Antibody variants against an EthD domain-containing protein

The starting design is an antibody Fv that sits mainly against a helical, glutamate-rich stretch of its target, an EthD domain-containing protein. All structures and outcomes here come from computational prediction of the interface, not from measurement.

Target: MFKLITLLKRRPGMTREAFRDHYESRHRLIGEKYLTGFADHYVRRYVEPLPGGGEPGHDVIMEIWLPDRARFEALMRRLAEPEAAAEIAEDEERLFDRAATLTFTVSEVASVMN

Starting design: VH: QVQLQESGPGLVKPSETLSLTCTVSGFFDRSYAYHWVRQAPGKGLEWLGVIAITGIKEYNTPFTSRLTISVDTSKNQFSLKLSSVTAADTAVYYCARGASYPLDHWGQGTLVTVSS VL: EIVLTQSPDFQSVTPKEKVTITCRASQSIKKFLHWYQQKPDQSPKLLIKHASTLMSGIPSRFSGSGSGTDFTLTINSLEAEDAATYYCQQSKEFPLTFGQGTKLEIK

In silico complex, binder last:
Amino acid sequence: MFKLITLLKRRPGMTREAFRDHYESRHRLIGEKYLTGFADHYVRRYVEPLPGGGEPGHDVIMEIWLPDRARFEALMRRLAEPEAAAEIAEDEERLFDRAATLTFTVSEVASVMN
Amino acid sequence: QVQLQESGPGLVKPSETLSLTCTVSGFFDRSYAYHWVRQAPGKGLEWLGVIAITGIKEYNTPFTSRLTISVDTSKNQFSLKLSSVTAADTAVYYCARGASYPLDHWGQGTLVTVSS
Amino acid sequence: EIVLTQSPDFQSVTPKEKVTITCRASQSIKKFLHWYQQKPDQSPKLLIKHASTLMSGIPSRFSGSGSGTDFTLTINSLEAEDAATYYCQQSKEFPLTFGQGTKLEIK
């Protein structure tokens, strides 16, 4: 199981509300178009700061889950196709501060809680 | 901002391998693709190929048997090797970057001469 | 592979005039057409992406239009510093290809 994690920040001058509205009404649909058939999960986790916390560095934790390395590599090839890359990048420019984007995979160890 | 700089030998003998490195200052991220483009003296631009940090590669058709593009993320570098060179491979070689495939940042270029 | 044909190959122009350069694709490339400026002994500079989107820092006298197979770069009120070679490039599919170039000179 590959869990691909991306930390995203809204572009400067955008409110959290406008950012979420655009992401869920437009960018999410682009994501679904290219992830369908590859990803098992596609999740956007909107950061909600706790009272007294500082300003968070990112607005969304976005997760894509893939069953294995073969599916991950196939998705990477699909996203690299010029037409796909252009559609995604064009909408990302309207939505994200690209310099703040961080992407990584994780090793996961879970406790049993009852 | 990001800067790209080509480095490598300016003179290569026929039949040998042309080898260049592009050093990327600033941010080296999966959301960018990294390209090699060349320009023969007095001629137009010719796209050679692209590599992403994920290792995805595409080469221009005439070069598929001679060209290798690679990335070293630990050094913020990507490289070009072109084997079996001839005088026709004499050109200014550019490295370039784009978030998609418009190339928004270019190195200053390095002339490579193939001469016996 | 997609061939891009630019017209004209060369144009000598008077300052302050309007200049039009065309790029025709051998098949539809939708809006995936980009324009570059290259001055002598310099690297290419991206002017316009996706047919009509002007890059930050590029003067507003530059504009792009078109879709499908026919694209135009326009320079309204040419300035002396605009003397350069201009290239179109498509990113609809691999291999990425450039037009042969259009050289502009000042009369």
């Amino acid at each position: 199981m590959f869990k691909l994690i991306t930390l995203l920040k809204r572009r400067p001058g955008m409110t959290r509300e406008a950012f979420r509205d655009h992401y869920e009404s437009r960018h999410r649909l682009i994501g679904e178009k290219y992830l369908t058939g590859f990803a098992d999960h596609y999740v956007r986790r909107y950061v909600e700061p706790l009272p007294g916390g500082g300003e968070p560095g990112h607005d969304v934790i976005m997760e894509i889950w893939l069953p294995d390395r073969a599916r991950f590599e196939a998705l990477m090839r699909r996203l690299a196709e010029p037409e796909a890359a252009a559609e995604i990048a064009e909408d990302e420019e309207r939505l994200f501060d690209r310099a703040a984007t961080l992407t990584f995979t994780v090793s996961e160890v879970a406790s049993v809680m009852n | 901002q990001v800067q790209l700089q080509e480095s490598g030998p300016g003179l290569v003998k026929p039949s040998e391998t042309l080898s260049l490195t592009c050093t990327v200052s600033g941010f080296f991220d999966r959301s960018y693709a990294y390209h090699w483009v060349r320009q023969a003296p007095g001629k137009g631009l010719e796209w050679l190929g692209v590599i992403a940090i994920t290792g995805i590669k595409e080469y221009n058709t005439p070069f598929t048997s001679r060209l290798t593009i690679s990335v070293d993320t630990s050094k913020n570098q990507f490289s070009l090797k072109l084997s079996s060179v001839t005088a026709a491979d004499t050109a200014v070689y550019y490295c370039a970057r784009g978030a998609s495939y418009p190339l928004d940042h270019w190195g200053q270029g390095t002339l490579v001469t193939v001469s016996s | 592979e997609i061939v891009l044909t630019q017209s004209p190959d060369f144009q000598s122009v008077t300052p302050k005039e309007k200049v039009t350069i065309t790029c025709r694709a051998s098949q539809s490339i939708k809006k995936f057409l980009h324009w570059y400026q290259q001055k002598p002994d310099q690297s290419p500079k991206l002017l316009i992406k996706h047919a009509s989107t002007l890059m930050s820092g590029i003067p507003s006298r530059f504009s792009g239009s078109g879709s499908g197979t026919d694209f135009t770069l326009t320079i309204n009120s040419l300035e002396a510093e605009d003397a350069a070679t201009y290239y179109c490039q498509q990113s609809k599919e691999f291999p990425l290809t450039f037009g042969q170039g259009t050289k502009l000179e000042i009369k």

Antibody residues are marked HC (heavy chain) or LC (light chain) and numbered sequentially along each chain; unmarked residues are the target's.

In CDR-H3, HC Tyr101 hydrogen-bonds to the Ala80 backbone and lies against Ala80, Pro82 and Ala85, while HC Ser100 also meets Ala85. HC Thr54 and HC Ile56 cover Met76, the latter reaching Arg77 too. HC Arg30 hydrogen-bonds to Thr103, and HC Tyr32 rests on Arg98. LC Phe94 contacts Pro82, and LC Phe32 spans Glu83 and Ala86. Salt bridges join LC Lys30 and LC Lys92 to Glu83, and LC Lys49 to Glu93.

1. Problem: What does valine in place of HC Phe27, in CDR-H1, do? Solution: Predicted binding is weaker, so the starting design remains the current lead. The phenylalanine only grazes Thr101, and the valine cannot be placed with confidence, so the contacts leave the loss unexplained.

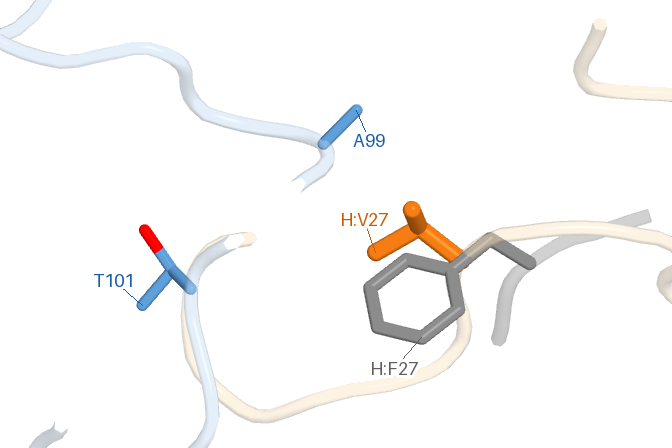
Valine (orange) in place of HC Phe27 (gray), with target Ala99 and Thr101 (blue). Only one of the repeated predictions is pictured each time, with dashes for its possible hydrogen bonds; only those that persist from model to model count as bonds in the text.

2. Problem: How does tyrosine in place of HC Arg30, in CDR-H1, fare? Solution: This design is predicted to bind more tightly and becomes the current lead. Arginine both presses against Thr103, on a target strand, and hydrogen-bonds to it; tyrosine keeps only the packing. A rigid ring may cover this surface at less cost than a flexible, charged chain.

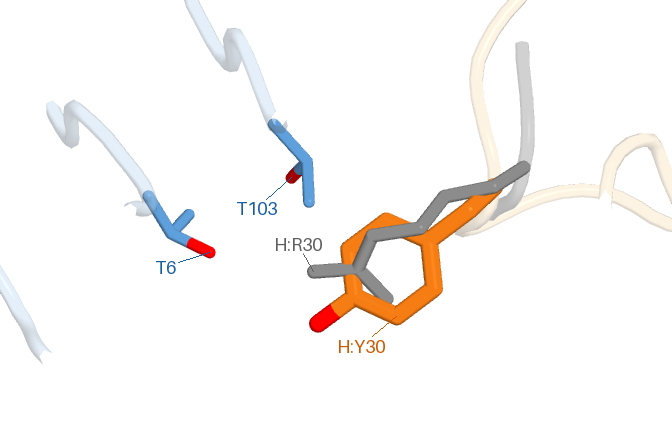
Tyrosine in place of HC Arg30, with target Thr6 and Thr103.

3. Problem: What follows from serine in place of neighbouring HC Asp29? Solution: Predicted binding is stronger, and the substitution is carried forward. Aspartate brushes Arg98 and Thr101, whereas serine has no lasting target contact. Elsewhere, HC Ala99 settles against Arg98, so the benefit may be indirect, through a shift in the loops.

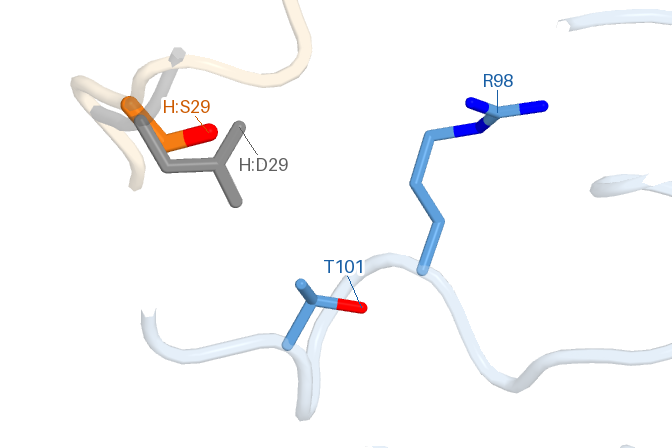
Serine in place of HC Asp29, with target Arg98 and Thr101.

4. Problem: What about tyrosine in place of LC Lys92, in CDR-L3? Solution: It is predicted to weaken binding and is dropped. In the current lead the lysine only skims Pro82 and Glu83, and tyrosine does likewise. LC Lys31 gains a salt bridge to Glu90, but HC Ala99 leaves Arg98. Removing positive charge beside Glu83 may contribute to the loss.

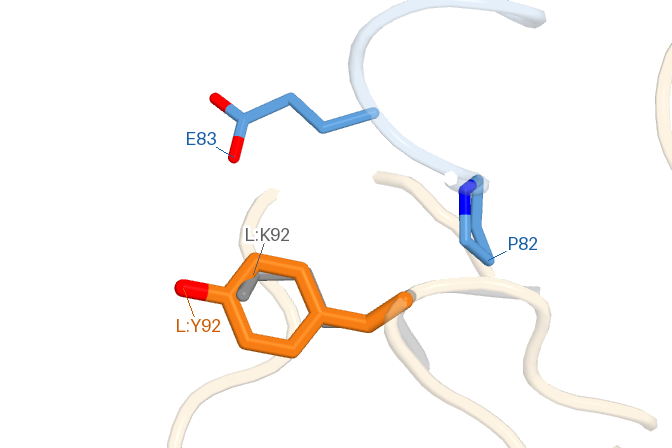
Tyrosine in place of LC Lys92, with target Pro82 and Glu83.

5. Problem: How does tyrosine in place of LC Phe94, in CDR-L3, compare? Solution: Predicted binding is much weaker, so phenylalanine stays. Tyrosine retains the Pro82 contact and adds a hydrogen bond to the Ala80 backbone, while HC Ser100 gains Ala86 and HC Ala99 loses Arg98. These contacts do not account for so large a loss; perhaps burying the hydroxyl costs more than its bond repays.

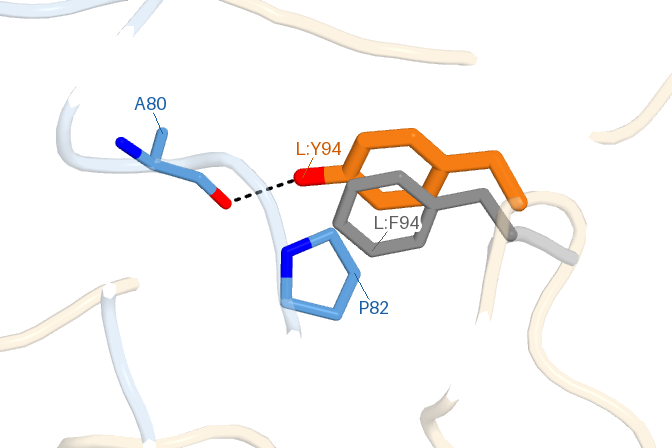
Tyrosine in place of LC Phe94, with target Ala80 and Pro82.

6. Problem: What happens with tyrosine in place of HC Ala33, in CDR-H1? Solution: The design is predicted to bind much more tightly and becomes the current lead. Alanine makes no consistent contact, but tyrosine reaches Ala80, and LC His50 now meets Glu90. The large ring probably fills space left open beside the small target side chain.

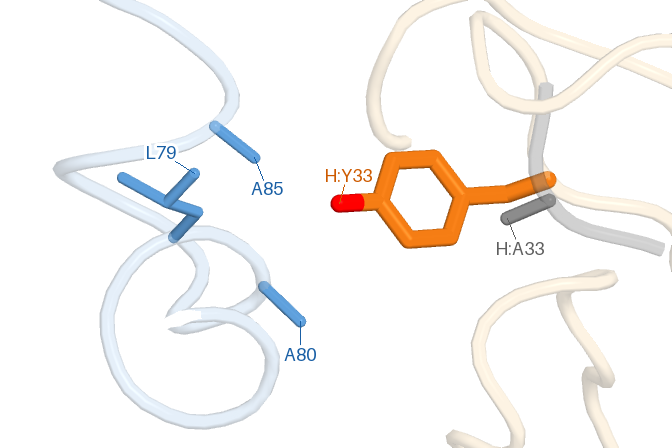
Tyrosine in place of HC Ala33, with target Leu79, Ala80 and Ala85.

7. Problem: What does arginine in place of HC Ser31, in CDR-H1, do? Solution: Predicted binding is about the same, and serine is retained. Serine lightly touches Thr101; arginine forms a salt bridge with Glu92, and LC Lys92 forms one with Glu83. Such charge pairs may only just repay the cost of shedding water.

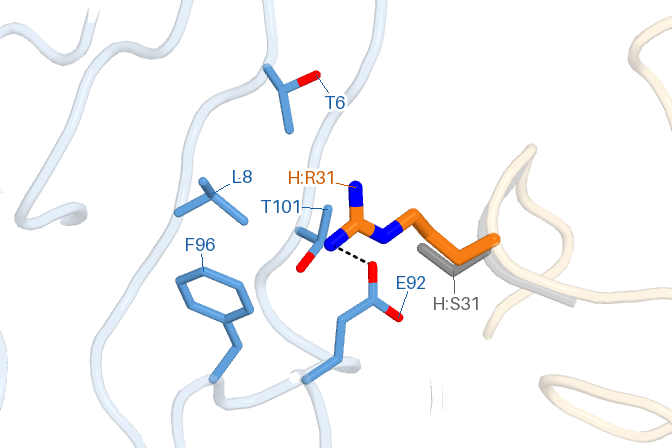
Arginine in place of HC Ser31, with target residues including Glu92, Phe96 and Thr101.

8. Problem: How does lysine in place of HC Tyr101, in CDR-H3, fare? Solution: It is predicted to weaken binding greatly, and the current lead stands. Tyrosine bonds to the Ala80 backbone and covers Ala80, Pro82 and Ala85. The lysine's position is too uncertain to assign contacts, but a charged chain plausibly suits this nonpolar patch poorly.

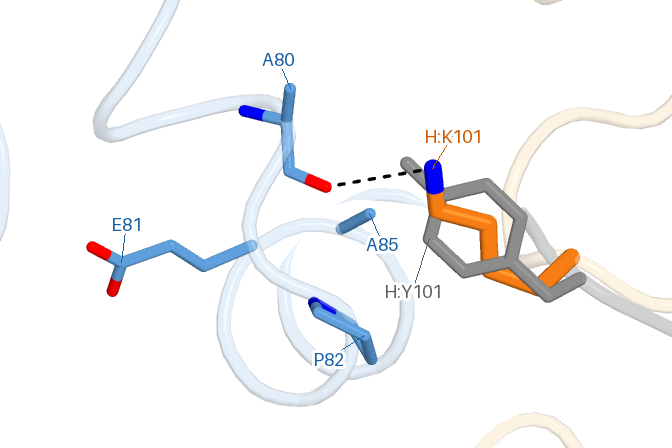
Lysine in place of HC Tyr101, with target Ala80, Glu81, Pro82 and Ala85.

9. Problem: What about leucine in place of LC Phe94? Solution: Predicted binding is essentially unchanged, so phenylalanine remains. Firm packing against Pro82 becomes a glancing touch, while LC Lys92 gains a salt bridge to Glu83. Alongside the tyrosine result, this suggests that being nonpolar matters more here than being aromatic.

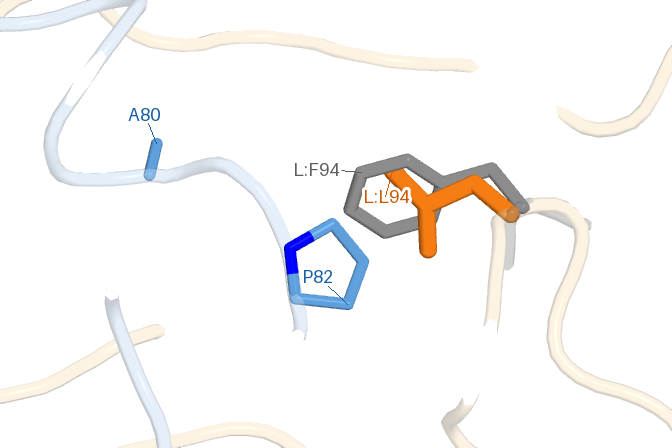
Leucine in place of LC Phe94, with target Ala80 and Pro82.

10. Problem: What follows from arginine in place of LC His50, in CDR-L2? Solution: The design is predicted to bind more weakly and is set aside. Arginine lies against Glu90 as histidine does and adds salt bridges to Glu90 and Glu93; LC Lys92 also pairs with Glu83. The contacts alone do not explain the loss, though arginine may crowd LC Lys49, which already serves this acidic patch.

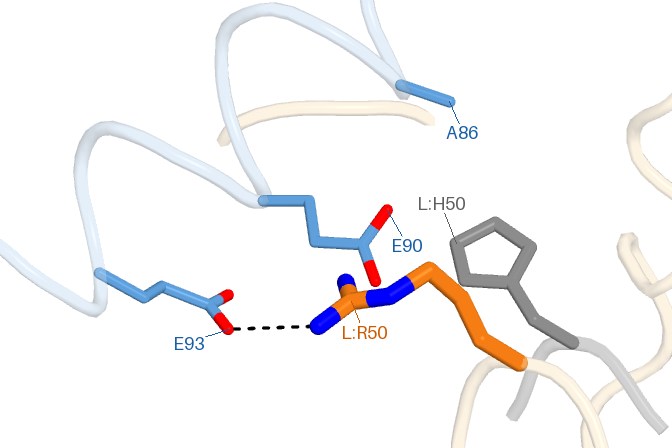
Arginine in place of LC His50, with target Ala86, Glu90 and Glu93.

11. Problem: How does histidine in place of LC Phe32, in CDR-L1, compare? Solution: Predicted binding hardly changes, and the current lead is kept. Histidine preserves the packing with Glu83 but not Ala86, and LC Lys92 gains a salt bridge to Glu83. A ring over Glu83 may suffice, or the added bridge may compensate.

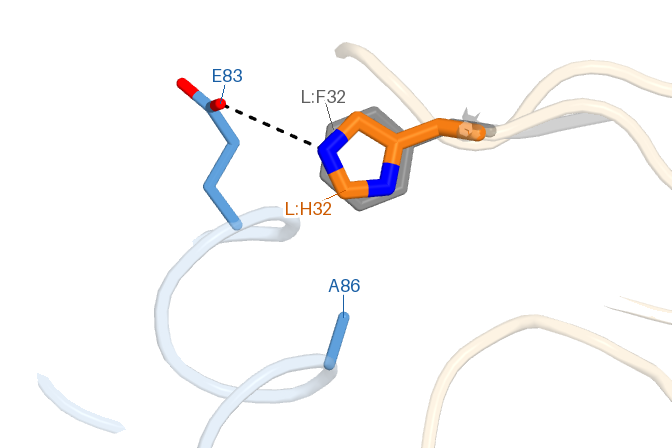
Histidine in place of LC Phe32, with target Glu83 and Ala86.

12. Problem: What happens with histidine in place of HC Tyr33? Solution: Predicted binding is far weaker, so tyrosine stays. The Ala80 contact disappears with nothing stable replacing it, and LC His50 parts from Glu90. The smaller, more polar ring seems unable to span the gap.

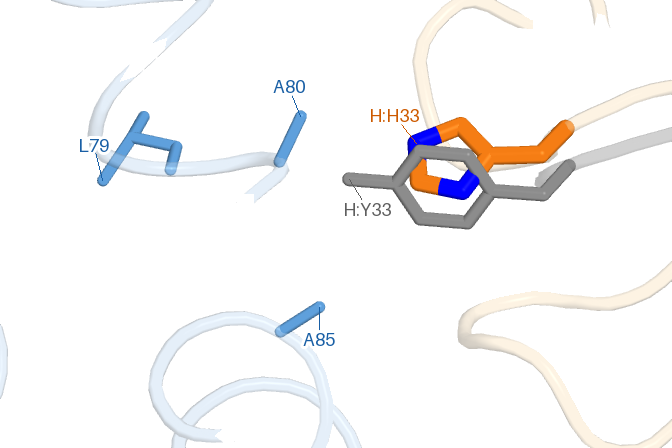
Histidine in place of HC Tyr33, with target Leu79, Ala80 and Ala85.

13. Problem: What does serine in place of HC Tyr33 do? Solution: This design is predicted to bind much more weakly and is dropped. Serine loses Ala80 and finds no regular partner. Since alanine, histidine and serine all fall short, tyrosine's reach and broad face probably matter more than simply having a ring or hydroxyl.

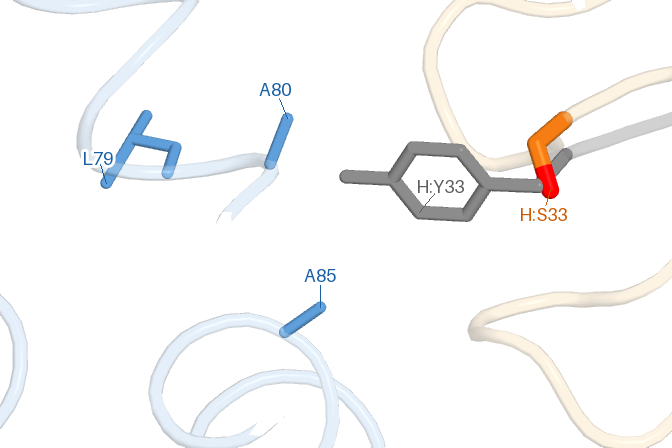
Serine in place of HC Tyr33, with target Leu79, Ala80 and Ala85.

14. Problem: How does aspartate in place of LC Phe32 fare? Solution: It is predicted to weaken binding and is not kept. Phenylalanine covers Glu83 and Ala86, while aspartate holds neither. Unlike the tolerated histidine, it lacks a ring and carries a negative charge that Glu83 likely repels.

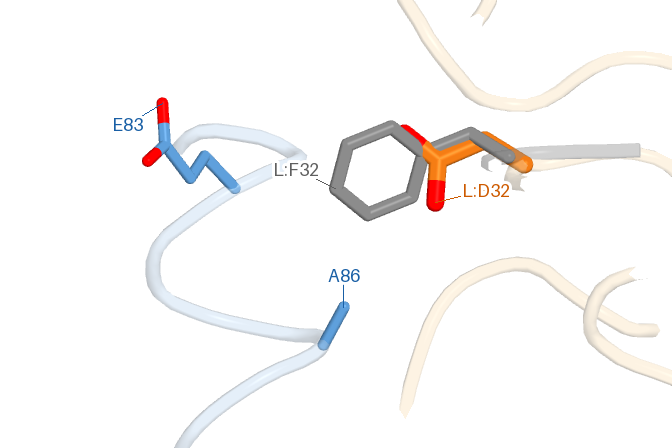
Aspartate in place of LC Phe32, with target Glu83 and Ala86.

15. Problem: What about tyrosine in place of LC Lys30, in CDR-L1? Solution: Predicted binding is weaker, so lysine remains. Its packing and salt bridge with Glu83 give way to a faint touch, and HC Ala99 loses Arg98. A neutral ring apparently cannot replace this charge pair.

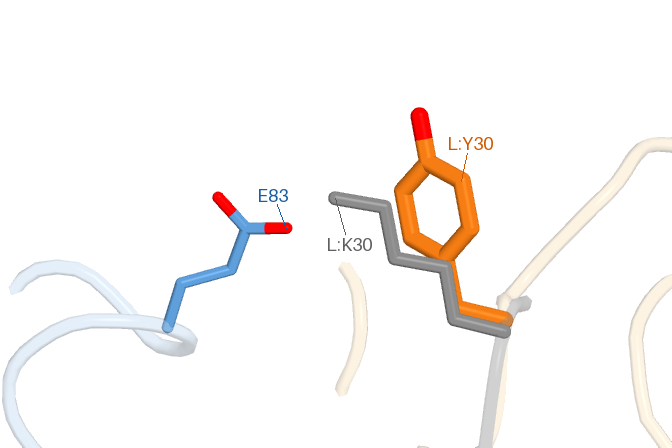
Tyrosine in place of LC Lys30, with target Glu83.

16. Problem: What follows from histidine in place of HC Tyr101? Solution: Predicted binding is much weaker, and the current lead stands. Histidine keeps the Ala80 backbone bond and the Pro82 contact but loses packing with Ala80 and Ala85. HC Ile56 also leaves Ala80, and LC His50 leaves Glu90. Although HC Tyr33 gains a hydrogen bond to the Leu79 backbone and LC Lys92 a salt bridge to Glu83, the lost packing appears to matter more.

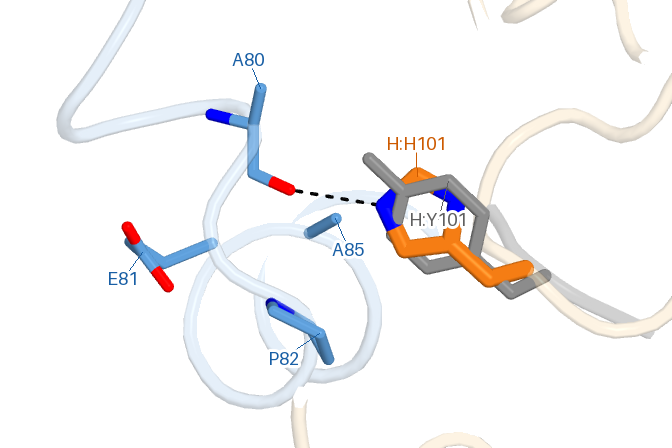
Histidine in place of HC Tyr101, with target Ala80, Glu81, Pro82 and Ala85.

The best overall is design 6, which carries HC Ser29, HC Tyr30 and HC Tyr33. It is predicted to bind much more tightly than the start, and its interface is modelled with confidence.

Final design: VH: QVQLQESGPGLVKPSETLSLTCTVSGFFSYSYYYHWVRQAPGKGLEWLGVIAITGIKEYNTPFTSRLTISVDTSKNQFSLKLSSVTAADTAVYYCARGASYPLDHWGQGTLVTVSS VL: EIVLTQSPDFQSVTPKEKVTITCRASQSIKKFLHWYQQKPDQSPKLLIKHASTLMSGIPSRFSGSGSGTDFTLTINSLEAEDAATYYCQQSKEFPLTFGQGTKLEIK

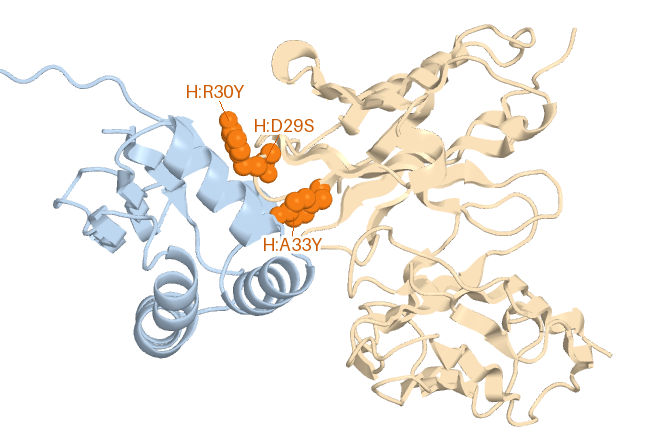
The final complex, with the target pale blue, the antibody pale orange and side chains that differ from the start as orange spheres.

Against this target, the predictions favor broad aromatic cover of Ala80, Pro82 and Ala85, supplied by HC Tyr33 and HC Tyr101, with nonpolar phenylalanine or leucine at LC 94 alongside. In CDR-H1 they also prefer tyrosine at HC 30 against Thr103, serine over aspartate at HC 29, and phenylalanine over valine at HC 27. Around Glu83 they favor lysines at LC 30 and LC 92 and a ring at LC 32, and beside Glu90, histidine over arginine at LC 50.

They disfavor smaller side chains at HC 33, lysine or histidine at HC 101, tyrosine at LC 94 and an acid at LC 32. An extra hydrogen bond or salt bridge does not by itself signal stronger predicted binding, especially when packing around Ala80 is given up.